# Nanobody replacements against a Bacillota LpdD-like protein

A helical glutamate stands out at this site, accepting hydrogen bonds from both backbone and side-chain groups of the starting nanobody's CDR2. The target is an LpdD-like chaperone-like domain-containing protein from Bacillota, possibly just one domain of it.

Target sequence: MNSIRERVGTGKYVVEGFAIWCGEALNITIGGGEKYHIGAVGIAIPSSLKGENKRSATTSVLCIQEHKEDEYARYAAKHLATALDCVVTVSIGIHIDDVSKEDIEVLSNNFKEIIDKFEKSLSSRTKSKSSLSYF

Starting nanobody: EVQLLESGGGLVQPGGSLRLSCAASGRISFYYSRAWFRQAPGKERELVSEIGIGGTINYADSVKGRFTISRDNSKNTLYLQMNSLKPEDTAVYYCNAGLSLGGERYDYWGQGTLVTVSS

Folding the sequences together gives this model.
Amino acid sequence: MNSIRERVGTGKYVVEGFAIWCGEALNITIGGGEKYHIGAVGIAIPSSLKGENKRSATTSVLCIQEHKEDEYARYAAKHLATALDCVVTVSIGIHIDDVSKEDIEVLSNNFKEIIDKFEKSLSSRTKSKSSLSYF
Amino acid sequence: EVQLLESGGGLVQPGGSLRLSCAASGRISFYYSRAWFRQAPGKERELVSEIGIGGTINYADSVKGRFTISRDNSKNTLYLQMNSLKPEDTAVYYCNAGLSLGGERYDYWGQGTLVTVSS
């Protein structure tokens, strides 16, 4: 299976992930902070709304931990499924003990940056599909 | 530091409409949840509507179908469109921004704007 790794930040502010193409769909694992874990899992399925020129995505999220990364998982899955026009699953866990407001802001900015990096790198991989020219 | 300022409250007859606005000063990014709460005299503060960072929108049962929450990230502004207002909607309405991860939560609150629904 084809895979891509991305990493943003350092030390306790690291956010890193591993994306695997499963056929035309994506599985993505994102970890960050001091202790990696799985706090939430999200899935997004792209769709087009009638009468609109842009894609959207139907999402579902399961929260695995009492402290919720569910909205982060929802964001990542929805954003990437919309941008890449494919099914995306994301598992995510980001943890710092006794996290401060400033820590959350840095981690969240790094989280957004890694999603933007995945969008770019995974878009490059989807461009390798060619139309059939045997006609 | 995030500071929130509500506007758009006032006196309106039953069946009328109001649009509340909440301007934010300071940095508010996508990773802040946004919400409206209200507190009627003699009652506890209650959630009216919220938008999560992933775009999940929730409404209290008492306002579903009548109220619409929205946000404009380019203007750092949260809105609440309130239609078909009832006397029981009379309350002080508060804007909220929440930042949370890993078991910690930081909330920012506005000063509130009064909505009175009476004939």

Structures and outcomes are computed, not measured, with each effect inferred from how a predicted interface scores. Numbering is sequential along each chain, without an antibody scheme.

Initially, CDR2 meets that glutamate, target Glu71, while CDR1 lies against target Tyr75 and the helix from Glu105 to Lys112. CDR3 covers target Tyr72, Val99, Lys101, Ile104 and Leu107. Each mutant is compared with the parent sequence, the best design up to that point.

## G103F and E104P

Together, G103F and E104P are predicted to weaken binding. Binder Gly103 has no steady contact, whereas phenylalanine reaches a largely hydrophobic target patch including Ile94, Ile96 and Leu107. Binder Pro104 only grazes target Val99, where glutamate packed. Losing a glycine beside a new proline may restrict the loop enough to outweigh the added packing.

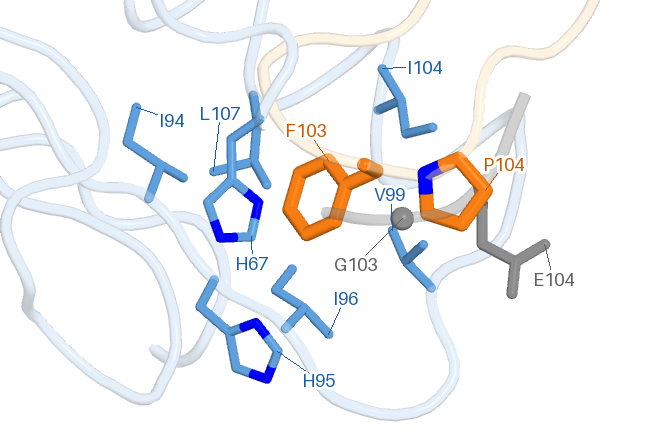
G103F and E104P near target Ile94, Ile96 and Val99, with old side chains gray, new ones orange and target residues blue. Throughout, dashed lines are the polar contacts of just the one model drawn; the text follows the consensus of the predictions, so the two can differ.

## G54Q and Y106K

The G54Q and Y106K mutant is far inferior by the score and cannot be placed reliably on the target. In the parent sequence, the Gly54 backbone bonds to target Glu71, and binder Tyr106 lies against target Ser100, Lys101 and Ile104. Glutamine may disturb the CDR2 turn, or lysine may suit that partly positive surface poorly.

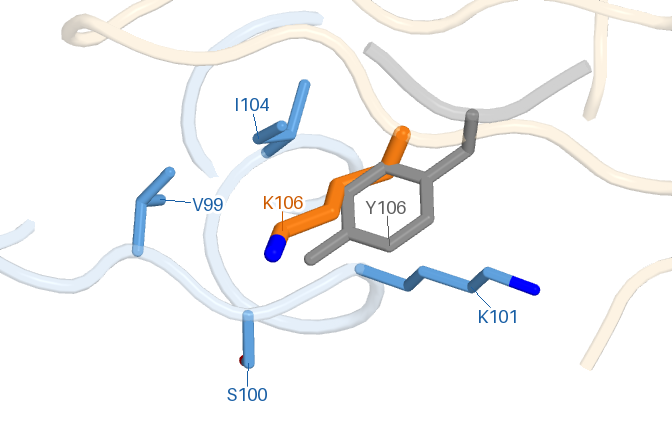
Y106K with target Val99, Ser100, Lys101 and Ile104.

## G54V and L101T

G54V with L101T is expected to give a much weaker binder, and its pose is uncertain. Binder Leu101 normally sits against target Tyr72, Ile104 and Leu107, which the shorter, polar threonine would probably cover less well. Branched valine could also distort the backbone that binder Gly54 presents to target Glu71.

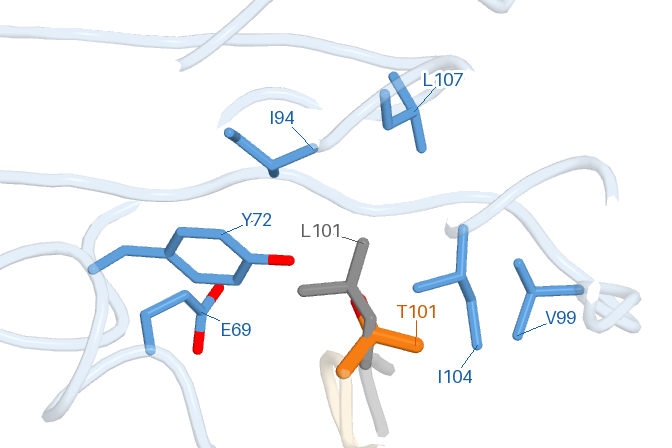
L101T with target Tyr72, Ile94, Ile104 and Leu107.

## Y31P and E104R

Y31P and E104R are predicted to strengthen binding, and both enter the parent sequence. Binder position 31 trades target Glu105, Ser108 and Asn109 for Tyr75 and Lys112, while binder Arg104 keeps the contact with target Val99. Binder Ser100 gains a backbone hydrogen bond to target Tyr72. Proline may steady CDR1 and arginine may suit nearby acidic residues, but their effects cannot be separated.

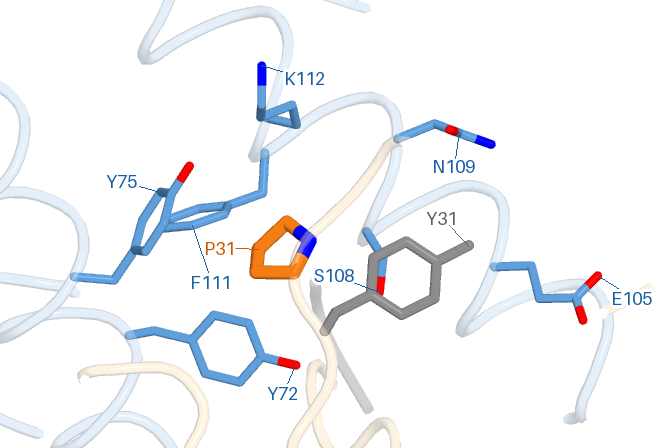
Y31P with target Tyr75, Glu105, Ser108, Asn109 and Lys112.

## G52V and R105V

By the score, G52V with R105V is inferior. Binder Val52 presses against target Glu71, which glycine hardly reached, but binder Ile53 and Thr56 lose their hydrogen bonds to it. Nonpolar contact is probably poor compensation for a carboxylate's lost partners. Binder Val105 merely brushes target Lys68, and the arginine it replaces had no stable contact.

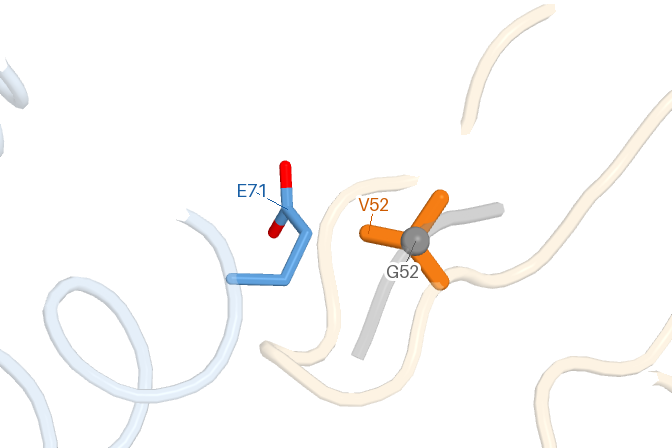
G52V beside target Glu71.

## G52R and G55V

A weaker binder is expected from G52R and G55V. Binder Arg52 forms a salt bridge with target Asp70 and rests on Glu71. Binder position 55, however, exchanges its backbone bond to target Glu71 for packing against Lys78, and binder Thr56 also loses its bond to that glutamate. The salt bridge apparently cannot offset the disrupted network.

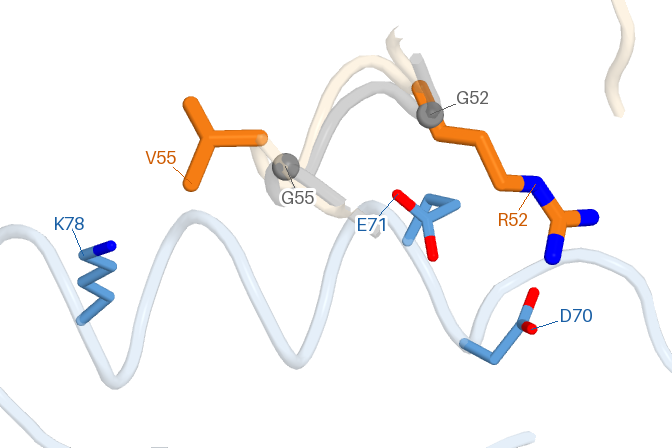
G52R and G55V with target Asp70, Glu71 and Lys78.

## L101R and Y108T

L101R and Y108T are predicted to weaken binding sharply, leaving no dependable pose. In the parent sequence, Leu101 nestles among target Tyr72, Ile94, Leu107 and Phe111, a likely costly place for a charge. Threonine may also be too short to keep binder Tyr108's hydrogen bond to target Glu105.

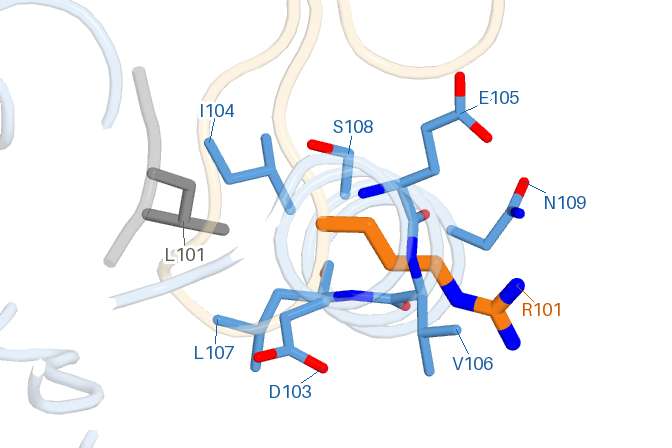
L101R overlaid on the parent sequence's pose, with target residues Asp103 through Asn109.

## G55K and S100D

The mutant carrying G55K and S100D is inferior by the score. Binder Lys55 barely reaches target Glu71, losing glycine's backbone bond. Binder Asp100 still touches target Lys68 but forms no salt bridge and loses the backbone bond to target Tyr72. Binder Gly102's bond to target Ile96 also disappears, suggesting that both loops fit less well.

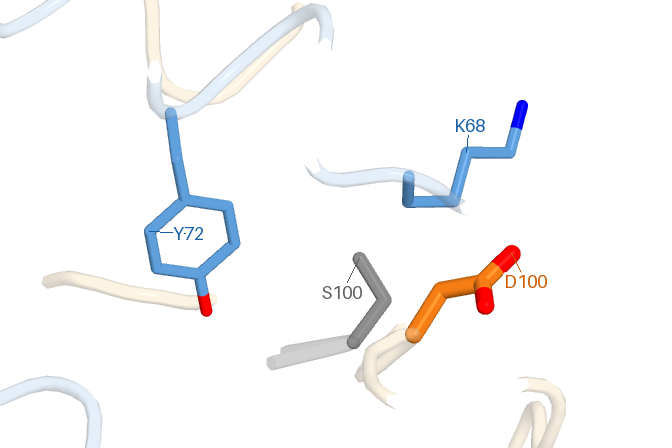
S100D with target Lys68 and Tyr72.

## T56S and G102S

T56S with G102S is expected to make a stronger binder, and both replacements are carried forward. Binder Ser56 keeps the hydrogen bond to target Glu71, though the one to Arg74 becomes a packing contact. Binder Ser102 bonds to the target Ile96 backbone, as glycine did, and adds contact with His95 and Val99. A small polar side chain plausibly fills spare room there, although either serine could be responsible.

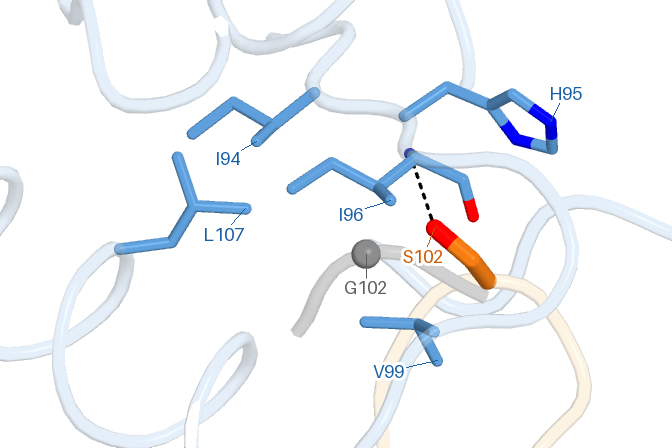
G102S with target His95, Ile96 and Val99.

## G54Y and R104I

Predicted binding weakens with G54Y and R104I. Binder Tyr54 spreads over target Glu71, Tyr72, Arg74 and Tyr75, but binder positions 54 and 56 stop bonding to the glutamate. Binder Ile104 retains contact with target Val99 and adds Asp98. The extra packing seems worth less than the lost hydrogen bonds, though removing arginine may also matter.

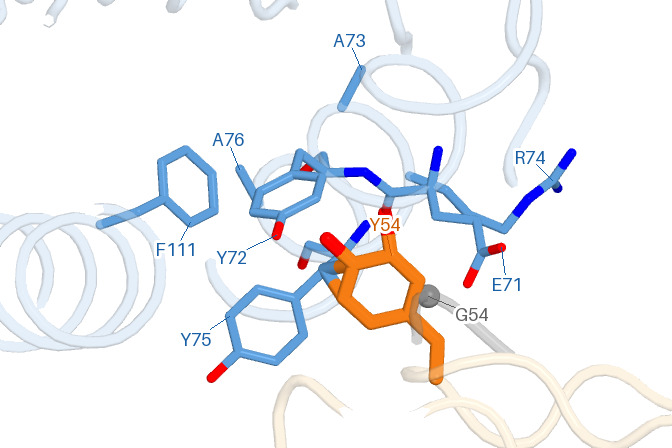
G54Y with target Glu71, Tyr72, Arg74 and Tyr75.

## F30M and G52S

F30M and G52S give an inferior mutant by the score. Binder Met30 leaves phenylalanine's aromatic neighbors, target Tyr72, Tyr75 and Phe111, and lies along Glu105, Ser108 and Asn109. Binder Ser52 gains a hydrogen bond to target Glu71, while binder Ile53 and Ser56 lose theirs. Even a small side chain at binder position 52 may disturb the glutamate's fit.

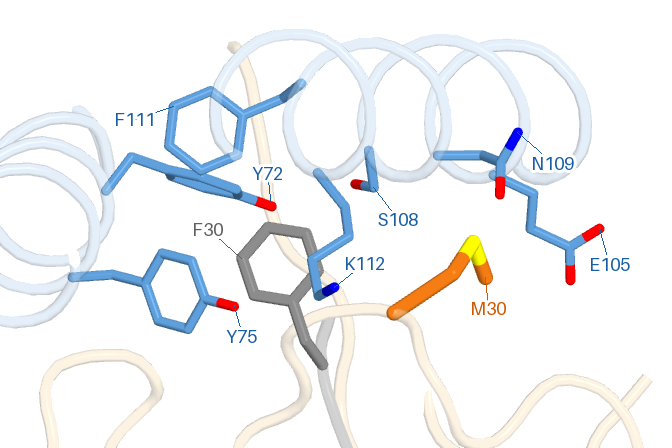
F30M with target Tyr72, Tyr75, Glu105, Asn109 and Phe111.

## Y32W and G54R

Combining Y32W and G54R is predicted to weaken binding greatly. Binder Trp32 touches target Glu105 without tyrosine's hydrogen bond. Binder Arg54 replaces a backbone bond to target Glu71 with a salt bridge, but sits near the positive target Arg74. Binder Ile53 loses its bond to the glutamate too, so repulsion and a distorted turn may both contribute.

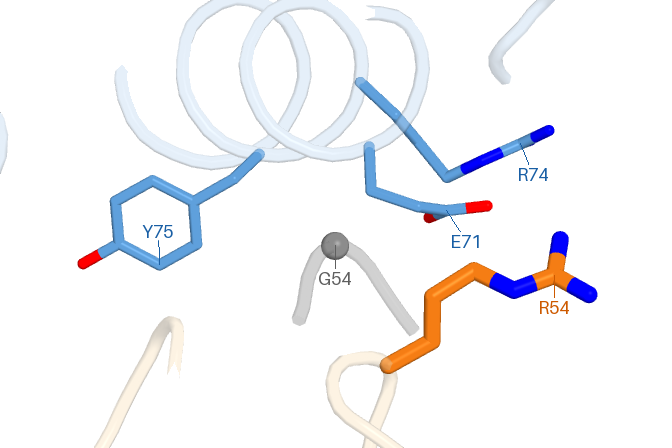
G54R with target Glu71, Arg74 and Tyr75.

## F30L and Y106F

The F30L and Y106F mutant is superior by the score and becomes the parent sequence. Binder Leu30 moves to target Glu105 and Asn109, and binder Ser29 gains a backbone bond to target Lys112. Methionine moved similarly in an inferior mutant, so that shift alone does not explain the gain. Binder Phe106 loses tyrosine's bond to the target Val99 backbone but lies against Val99, Ser100, Lys101 and Ile104, suggesting that the ring matters more than the hydroxyl.

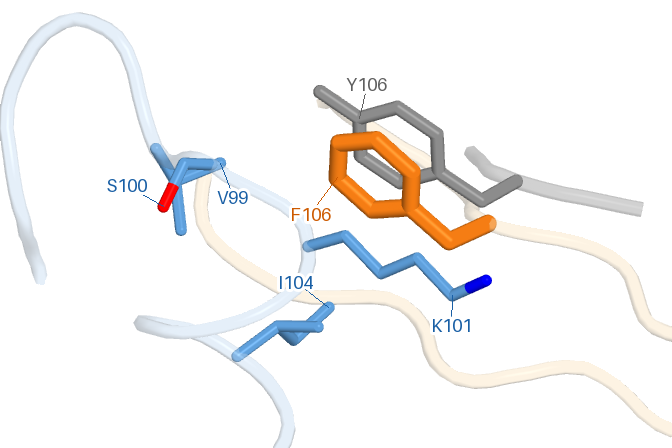
Y106F with target Val99, Ser100, Lys101 and Ile104.

## P31Q and F106Y

P31Q with F106Y is expected to yield a far weaker binder. Binder Gln31 touches target Ser108 as proline did, and binder Tyr106 regains its bond to target Val99. Meanwhile, binder Ser29 loses its bond to target Lys112, and binder Leu30 leaves target Glu105 and Asn109. Proline may have held CDR1 in shape, though its contribution is not isolated.

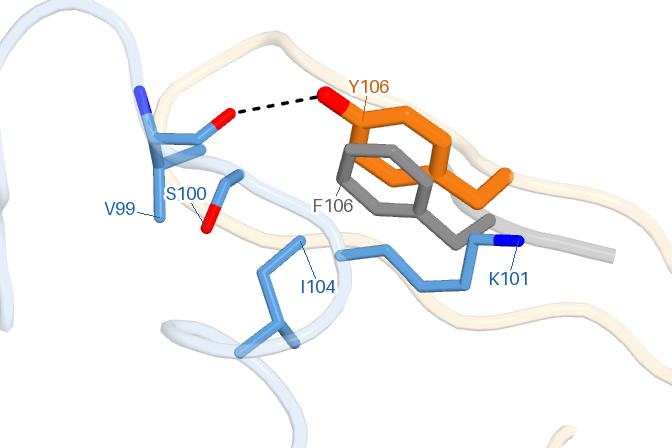
F106Y with target Val99, Ser100, Lys101 and Ile104.

## R27Y and S102L

R27Y and S102L cause a large drop in predicted binding. Binder Tyr27 loses arginine's salt bridge with target Glu105 and finds no lasting partner. Binder Leu102 contacts target His95, Ile96 and Val99, but without serine's hydrogen bonds to His95 and the Ile96 backbone. Either polar loss could account for the result.

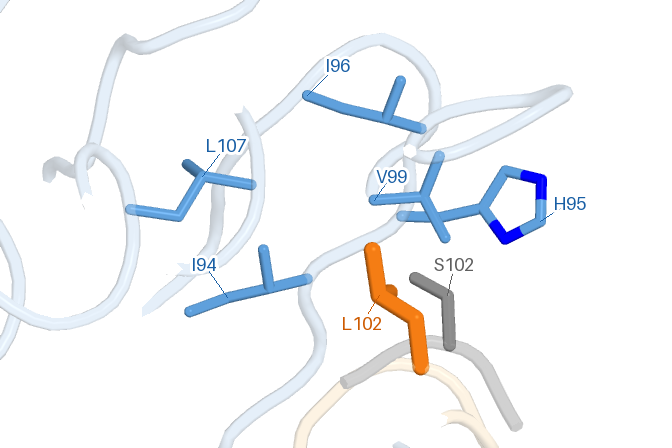
S102L with target His95, Ile96 and Val99.

## The resulting design and the target's preferences

The best design carries F30L, Y31P, T56S, G102S, E104R and Y106F, and is expected to bind far more strongly than the start.

Final sequence: EVQLLESGGGLVQPGGSLRLSCAASGRISLPYSRAWFRQAPGKERELVSEIGIGGSINYADSVKGRFTISRDNSKNTLYLQMNSLKPEDTAVYYCNAGLSLSGRRFDYWGQGTLVTVSS

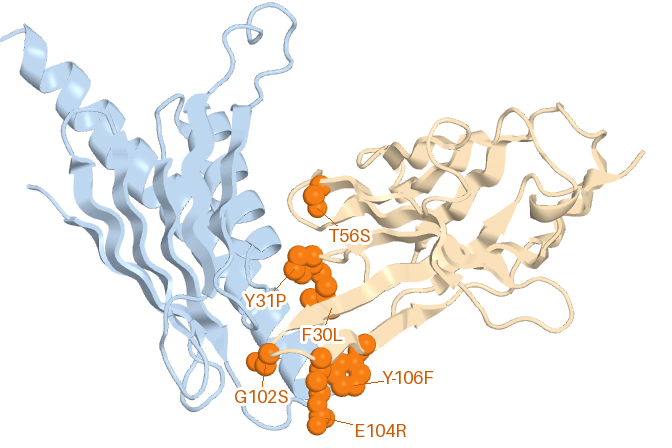
The final complex, with the target pale blue, the binder pale orange and side chains that differ from the start as orange spheres.

The predictions favor a compact CDR2 that bonds to target Glu71 through the backbone of binder positions 53 to 55 and a small hydroxyl side chain at 56. In CDR3, they favor hydrophobic Leu101 against target Tyr72, Ile94, Ile104 and Leu107. They also favor a small polar residue at binder position 102 for target His95 and Ile96, and an aromatic ring at binder position 106 over target Val99, Lys101 and Ile104. Binder Pro31, Arg104 and the Arg27 salt bridge appear worth keeping, although every preference rests on paired replacements.

The predictions argue against replacing binder Gly52, Gly54 or Gly55, putting polar or charged residues at binder position 101, or adding hydrophobic bulk at 102. New packing or a new salt bridge is disfavored when it costs the hydrogen bonds around target Glu71.